# Reading a minibinder's interface with a MalT-like TPR domain

The target, a MalT-like TPR region domain-containing protein from a Chloroflexota bacterium: MLEATINATLSSSTATPEMRLIAGSGLALISEQQSRGTSAQAQYAAMQIAQHTFAAFISGDRVLGLLAHTMGSLDQATGHFEDALAFCRKAGYRPELAWTCCDYADMLRERDADGDRAKATSLLDESLAISSELGMRPLMERVLSRREILGA

The starting design, a 94-residue minibinder: MSLKGLRAFAALLLVFLIFQAVESGEVDVDDVDEVEDLVEKLSPEKLEELARLSFIKPDDDVSEEDRELINKISKAKDNFALDKKPPEFLKILR

Structure prediction before any mutation:
């Protein structure tokens, strides 16, 4: 039902850029969490205006990072996740920072270039510290699962 | 029309977030009518404030109080992100 409302907004010719930003961010998060294959490339193209924004309590750069990761464009994903980290740290948006760290670590684990494993571990440690401090139980469980995969 | 559409979407998103943050309700929002009833209890001033906070542009000045509210809302929203079950956000829509 919410996803259907998001899709209707994205298909509407009268939706504003702000509404498309919010709907697109929601769709990307739902699709990533449920592993649903819609066209990540089309979503990525539509979401370019989200760079360096914070809409619906989500960093637009994190959304772009997730979409680029799904497309297999791992160097583009890296750039977007680094931008999201910088934005969240500067603004003090700690819950989104913690999520960005976790998502970025997932991408680095898949990329597996030199230094990526160590950076992924460092990002997961930061994510765990923030999520533990703030009592973000779903993120804490996700991070601990990721650390087990990397550490084991 | 764009502002009204934005407020409608933001109100829907914020009702789900407020519902979680209150922790008092076990209102099962399996249909849209129950969600709309919850939104009617929010003041217009509150809806406008939350809609404003849902769009932060680069270099906006954000007060400490507003940043704390943003982080509280963002933390509650993130409870929908955990895998293996429908996100808590989607459970509200069932």
């Amino acid at each position: 039902m919410l996803e259907a409302t998001i899709n209707a907004t994205l298909s509407s010719s009268t939706a504003t850029p702000e509404m498309r930003l919010i709907a697109g961010s929601g769709l990307a998060l739902i699709s990533e969490q449920q592993s649903r294959g819609t066209s990540a490339q089309a979503q990525y193209a539509a979401m370019q205006i989200a760079q360096h924004t914070f809409a619906a309590f989500i960093s637009g750069d994190r959304v772009l990072g997730l979409l680029a990761h799904t497309m297999g464009s791992l160097d583009q994903a890296t750039g977007h996740f680094e931008d999201a980290l910088a934005f969240c740290r500067k603004a003090g948006y700690r819950p989104e920072l913690a999520w960005t760290c976790c998502d970025y670590a997932d991408m680095l684990r898949e990329r597996d270039a030199d230094g990526d494993r160590a950076k992924a571990t460092s990002l997961l440690d930061e994510s765990l510290a923030i999520s533990s401090e703030l009592g973000m139980r779903p993120l804490m469980e996700r991070v601990l699962s990721r650390r087990e995969i990397l550490g084991a | 029309m764009s502002l009204k559409g934005l407020r409608a979407f933001a109100a829907l998103l914020l009702v789900f977030l407020i519902f979680q943050a209150v922790e008092s309700g076990e209102v099962d929002v399996d249909d849209v009518d129950e969600v709309e009833d919850l939104v009617e209890k929010l003041s217009p001033e509150k809806l406008e404030e939350l809609a404003r906070l849902s769009f932060i542009k680069p270099d906006d000045d954000v007060s400490e109080e507003d940043r704390e509210l943003i982080n509280k809302i963002s933390k509650a929203k993130d409870n929908f992100a955990l895998d293996k079950k429908p996100p808590e956000f989607l459970k509200i829509l069932r």

The site centres on the target's loop from His52 to Ile58, flanked by Glu18 to Ile22 on one side and Gly92 to Trp99 and Leu134 to Pro138 on the other. The binder meets it mainly through helices 1, 3 and 4 and the loop after helix 3.

Every structure here is a computed model, and every binding outcome is a prediction drawn from such models. Each variant is compared with the baseline, the best design so far. Edited residues always belong to the binder.

## Helix 4 and a nearby loop

Q: Ile70, in helix 4, rests against the target's Phe54, Phe57 and Tyr93. What does methionine in place of Ile70 do?

A: The edit is predicted to be harmful and is dropped. The variant has no reliably modelled pose, so its contacts cannot be read. Compact, branched isoleucine may suit this aromatic cluster better than a flexible chain.

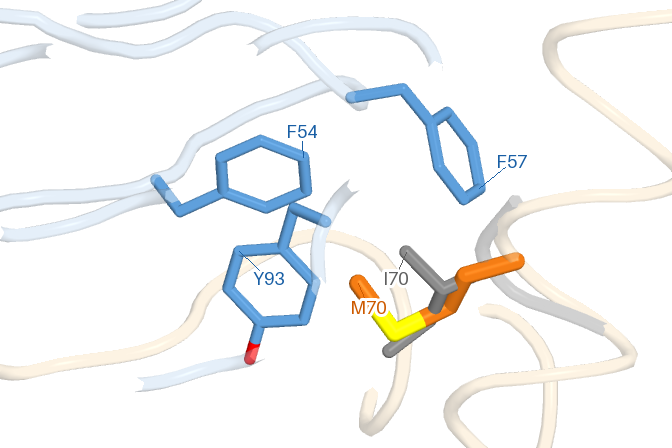
Methionine (orange) in place of Ile70 (gray), with target Phe54, Phe57 and Tyr93 (blue). Dashes in these pictures mark polar contacts in a single prediction; some don't hold up in repeat predictions, and the text doesn't count them.

Q: In helix 4, Lys77 grazes target Phe57, Asn79 grazes target Pro138, and Ala81 has no lasting contact. What about phenylalanine in place of Lys77, tyrosine in place of Asn79 and serine in place of Ala81?

A: The set is predicted to be harmless but no gain, and the baseline stays. Phe77 packs against target Phe57, while Tyr79 and Ser81 only brush target Pro138 and Gln33, respectively.

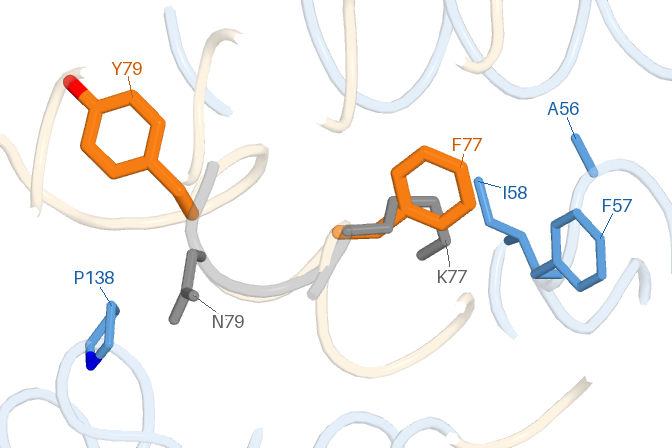
Tyrosine at 79 and phenylalanine at 77, with target Phe57 and Pro138.

Q: The binder's loop residue Lys57 has no stable partner, and Ser74 in helix 4 touches target Pro95. How do arginine in place of Lys57 and threonine in place of Ser74 fare?

A: This variant ranks higher and becomes the baseline. Arg57 skims target Glu18 and His52, and Thr74 reaches target Phe57 as well as Pro95, though binder Val32 leaves target Met1. Threonine's extra methyl may fill a gap, but neither edit is tested alone.

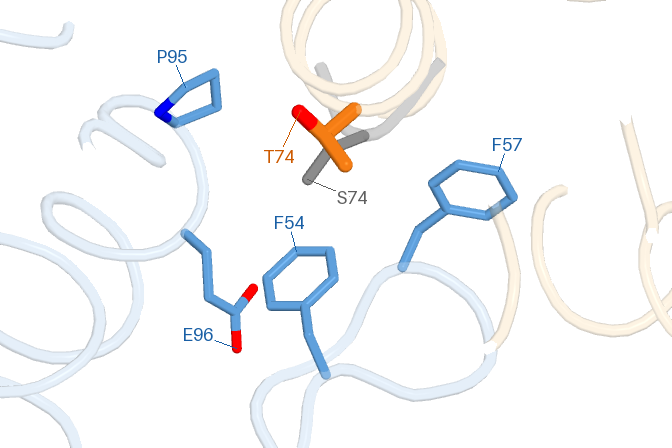
Threonine in place of Ser74, with target Phe57 and Pro95.

## Helices 1 and 4

Q: Phe19 in helix 1 contacts target Leu2, Leu29 and Ile30. Loop residue Glu23 grazes target Gln33 and Arg142. Asp78 in helix 4 hydrogen-bonds to target Trp99 and touches Met136 and Pro138. What follows from alanine in place of Phe19, aspartate in place of Glu23 and histidine in place of Asp78?

A: The trio outperforms the baseline in silico and is carried forward. Ala19 retains only target Leu2, and Asp23's backbone bonds to target Gln33. His78 packs against the target's Pro95, Trp99 and Met136 and hydrogen-bonds to its Glu96 and Trp99. Binder Gln20 also gains target Leu29. Removing an acid near Glu96 could help, though the credit cannot be divided.

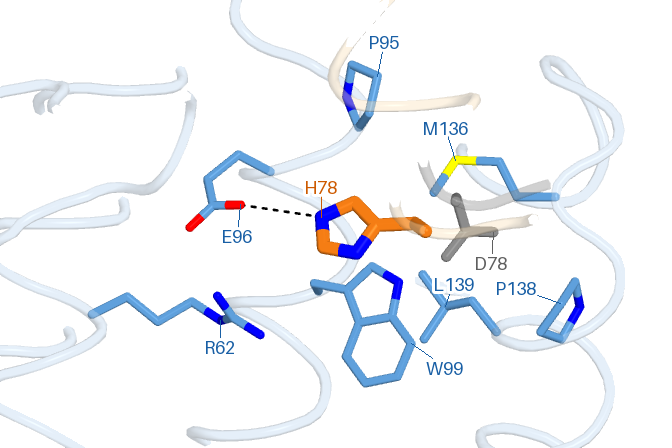
Histidine in place of Asp78, with target Pro95, Glu96, Trp99 and Met136.

Q: Val15, in helix 1, lightly touches target Leu2. Does isoleucine in place of Val15 matter?

A: It ranks level with the baseline and is not kept. Ile15 holds no consistent contact, so the extra carbon apparently adds little.

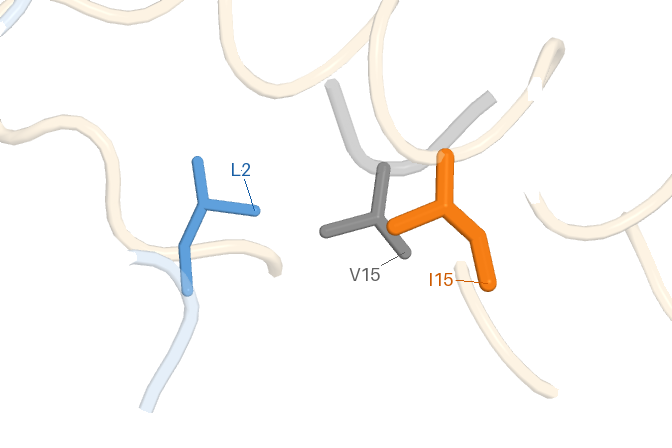
Isoleucine in place of Val15, with target Leu2.

Q: Ile70 lies against target Phe54, Phe57 and Tyr93. Lys75, also in helix 4, touches target Pro95, Leu134 and Met136 and bonds to Leu134's backbone. What about tyrosine in place of Ile70 with phenylalanine in place of Lys75?

A: The pair underperforms in silico and is discarded. Tyr70 keeps the aromatic partners, but Phe75 loses Pro95 and the hydrogen bond, which its ring cannot make. Binder Ala19, Asp23 and Leu82 lose contacts, while Asn79 gains target Met136. Crowding at 70 or the missing bond could be responsible.

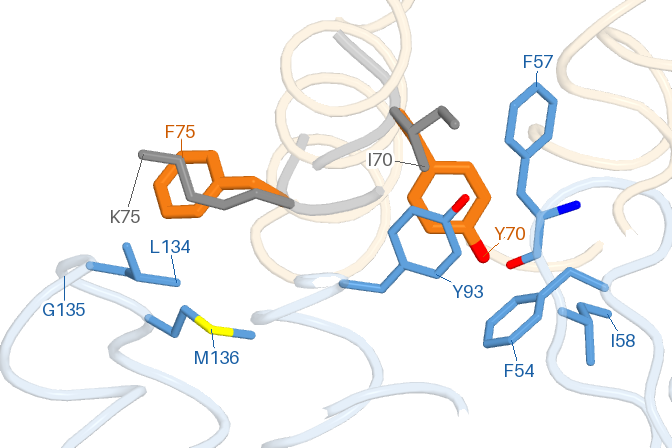
Tyrosine at 70 and phenylalanine at 75, with target Phe54, Phe57, Tyr93, Leu134 and Met136.

## Helix 1 and the loop after helix 3

Q: Val15 grazes target Leu2, and loop residue Ile56 pairs backbone to backbone with target Phe54. What happens with isoleucine in place of Val15 and threonine in place of Ile56?

A: The edits are predicted to be harmless, without improving on the baseline, which stays. Ile15 now packs against target Leu2. Thr56 keeps the pairing and adds a hydrogen bond to target Tyr93. Binder Ser54 gains target Phe57 while Ile70 loses it, so the changes may cancel.

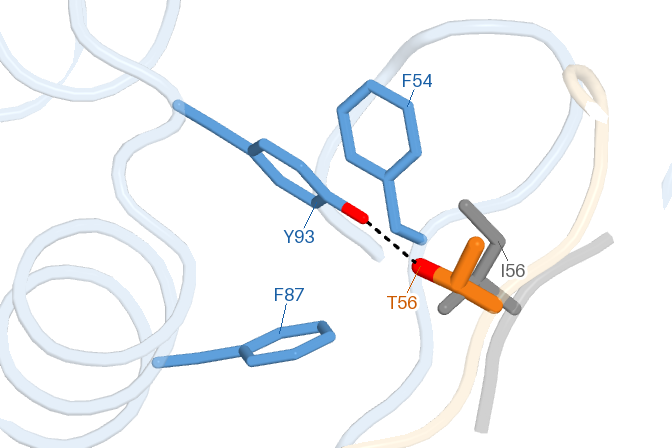
Threonine in place of Ile56, with target Phe54 and Tyr93.

Q: Leu17, in helix 1, leans on target Phe57. How does arginine in place of Leu17 fare?

A: It ranks far lower and is rejected. The pose shifts, Arg17 finds no steady partner, and binder Phe9 and Leu13 lose contacts with target Met19, Ala56 and Phe57. A charge is probably hard to accommodate in this hydrophobic patch.

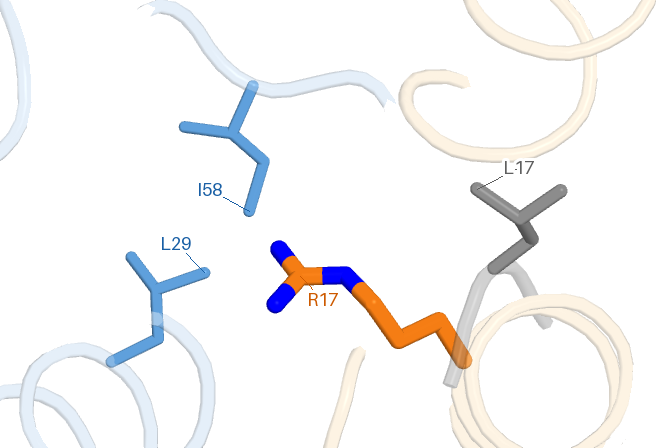
Arginine in place of Leu17, with the old binder laid onto the new pose, beside target Leu29 and Ile58.

Q: Loop residue Phe55 covers target Glu18, Leu21, Thr53 and Ala55. What does valine in place of Phe55 bring?

A: The edit is predicted to be helpful and joins the baseline. Val55 retains only Glu18 and Leu21 of those partners, and binder Ala19, Asp23 and Lys75 also shed contacts. The contacts do not explain the gain.

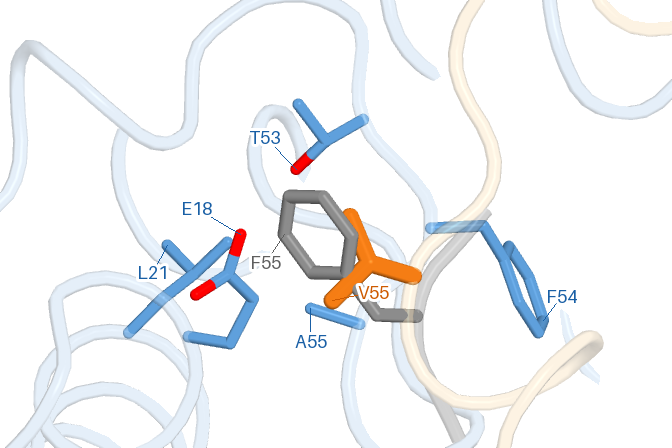
Valine in place of Phe55, with target Glu18, Leu21, Thr53 and Ala55.

Q: Phe16, in helix 1, presses on target Ile6, Ile22 and Ala23. What about serine in place of Phe16?

A: The variant ranks higher and becomes the baseline. Ser16 still touches target Ile22 and hydrogen-bonds to the backbone of Ile22 and Gly26. Binder Leu12 gains target Thr9 and Ile22, and Val15 gains target Thr5, though binder Val55 and Pro58 lose contacts. A small polar side chain probably lets helix 1 settle closer.

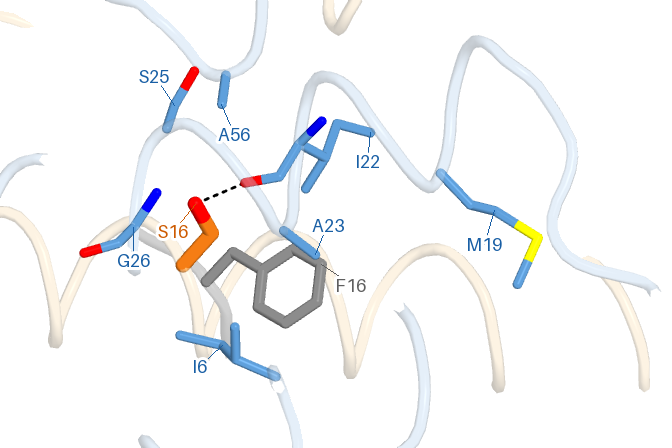
Serine in place of Phe16, with target Ile6, Ile22, Ala23 and Gly26.

## Along helices 1, 3 and 4

Q: Leu82, in helix 4, touches target Arg137 and Pro138. How does alanine in place of Leu82 compare?

A: It ranks about the same, leaving the baseline unchanged. Ala82 retains only Pro138, suggesting that the Arg137 contact contributes little.

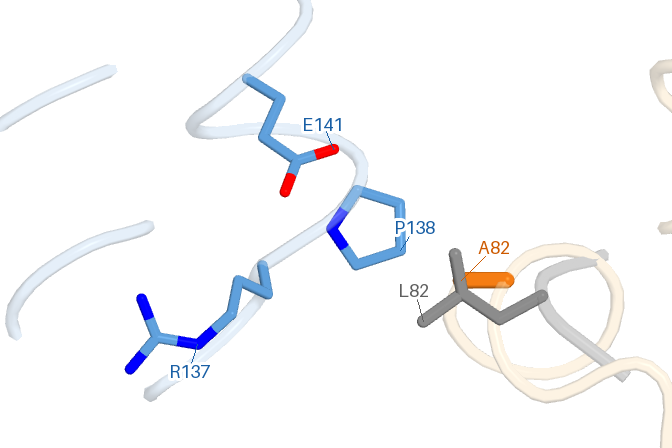
Alanine in place of Leu82, with target Arg137 and Pro138.

Q: Gln20, in helix 1, packs against target Leu29 and Ile58 and bonds to target Ala56's backbone. What does serine in place of Gln20 do?

A: The edit is predicted to be harmful and is dropped. Ser20 keeps only Leu29, and is probably too short to reach the target's loop.

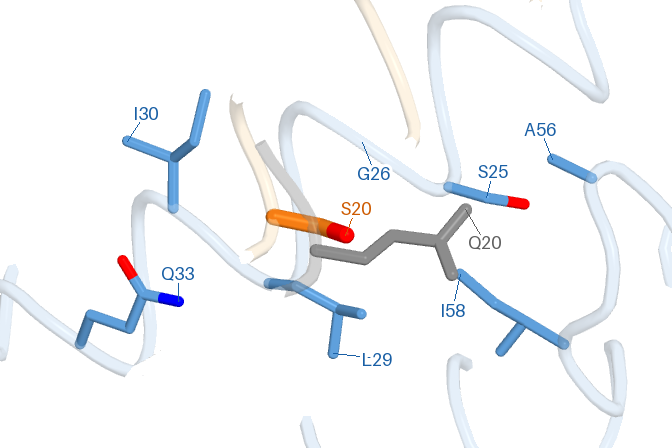
Serine in place of Gln20, with target Leu29, Ala56 and Ile58.

Q: Gln20 has those same partners, and Ile73 in helix 4 touches target Phe57. What about alanine in place of Gln20 with valine in place of Ile73?

A: The pair underperforms by a wide margin in silico and is discarded. Ala20 keeps target Leu29 and gains a backbone bond to Gln33, but loses Ala56 and Ile58. Val73 still touches target Phe57, while binder Leu53 no longer does. Lost reach at 20 fits the serine result, though Val73 may contribute.

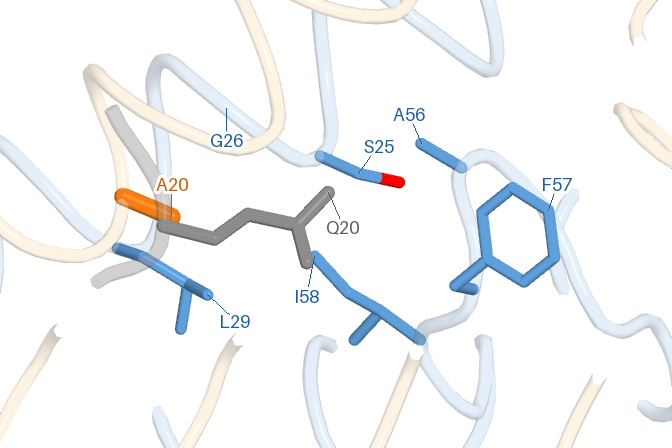
Alanine in place of Gln20, with target Leu29, Ala56 and Ile58.

Q: Lys77 now bonds to the backbone of target Phe57, close to the like-charged target Arg62. How does valine in place of Lys77 fare?

A: It ranks far lower and is not kept. Val77 has no lasting contact, the pose moves, and binder Ser16 loses its hydrogen bonds, despite new ones from Thr74 and His78. Phenylalanine was tolerated here alongside other edits, so reaching target Phe57 may matter more than charge.

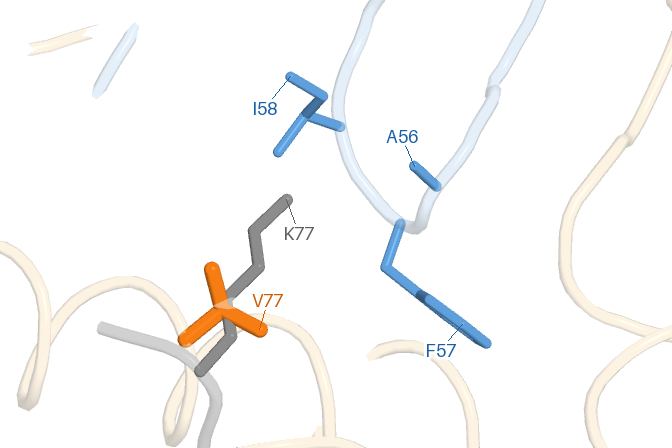
Valine in place of Lys77, with target Ala56, Phe57 and Ile58.

Q: Ser54, in helix 3, pairs backbone to backbone with target Ala56. What follows from phenylalanine in place of Ser54?

A: The edit is predicted to be very harmful, and the baseline stands. The pairing survives, but binder Ser16 and Ala19 lose contacts around target Ile22 and Gly26. The ring may nudge helix 1 out of position.

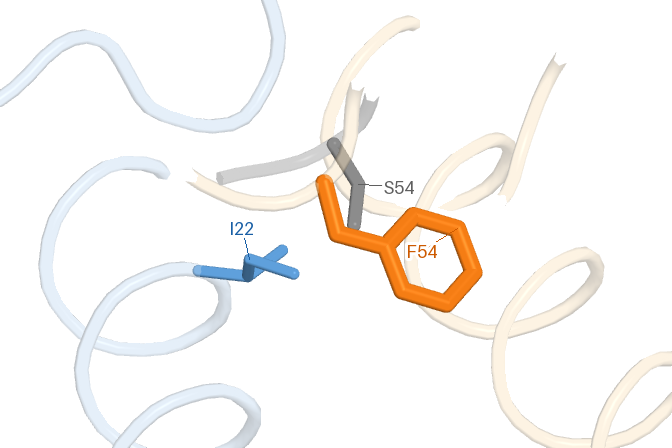
Phenylalanine in place of Ser54, with target Ile22.

## The whole interface

The best design ranks far higher than the start and has a confidently predicted interface. It carries Ser16, Ala19, Asp23, Val55, Arg57, Thr74 and His78.

Its sequence: MSLKGLRAFAALLLVSLIAQAVDSGEVDVDDVDEVEDLVEKLSPEKLEELARLSVIRPDDDVSEEDRELINKITKAKHNFALDKKPPEFLKILR

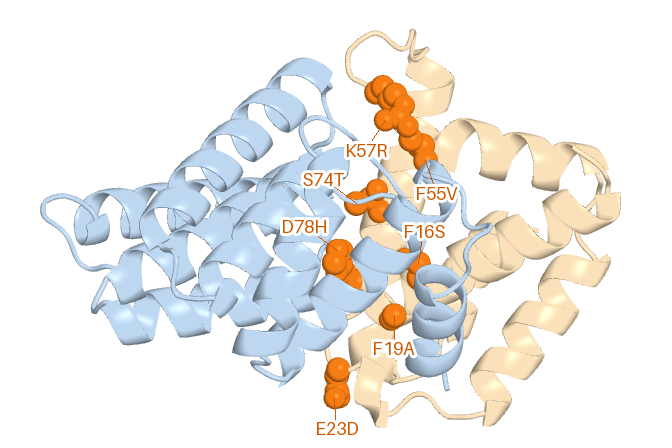
The final complex, with the target pale blue, the binder pale orange and side chains that differ from the start as orange spheres.

The predictions favor a hydrophobic collar around target Phe57, formed by binder Leu13, Leu17, Leu53, Ile70 and Ile73, beside backbone pairing from binder positions 54 and 56. They favor serine at 16 to bond with the target's backbone, a small residue at 54, valine over phenylalanine at 55, and side chains at 20 and 77 long enough to reach the target's loop.

Binder Thr74 against target Pro95, His78 against target Trp99 and Arg57, now salt-bridged to target Glu18, also belong to the favored design, although each arrives with other edits. Binder positions 15 and 82 appear tolerant of modest changes. The predictions argue against arginine at 17, a bulky ring at 54, short side chains at 20 or 77, and methionine or possibly tyrosine at 70.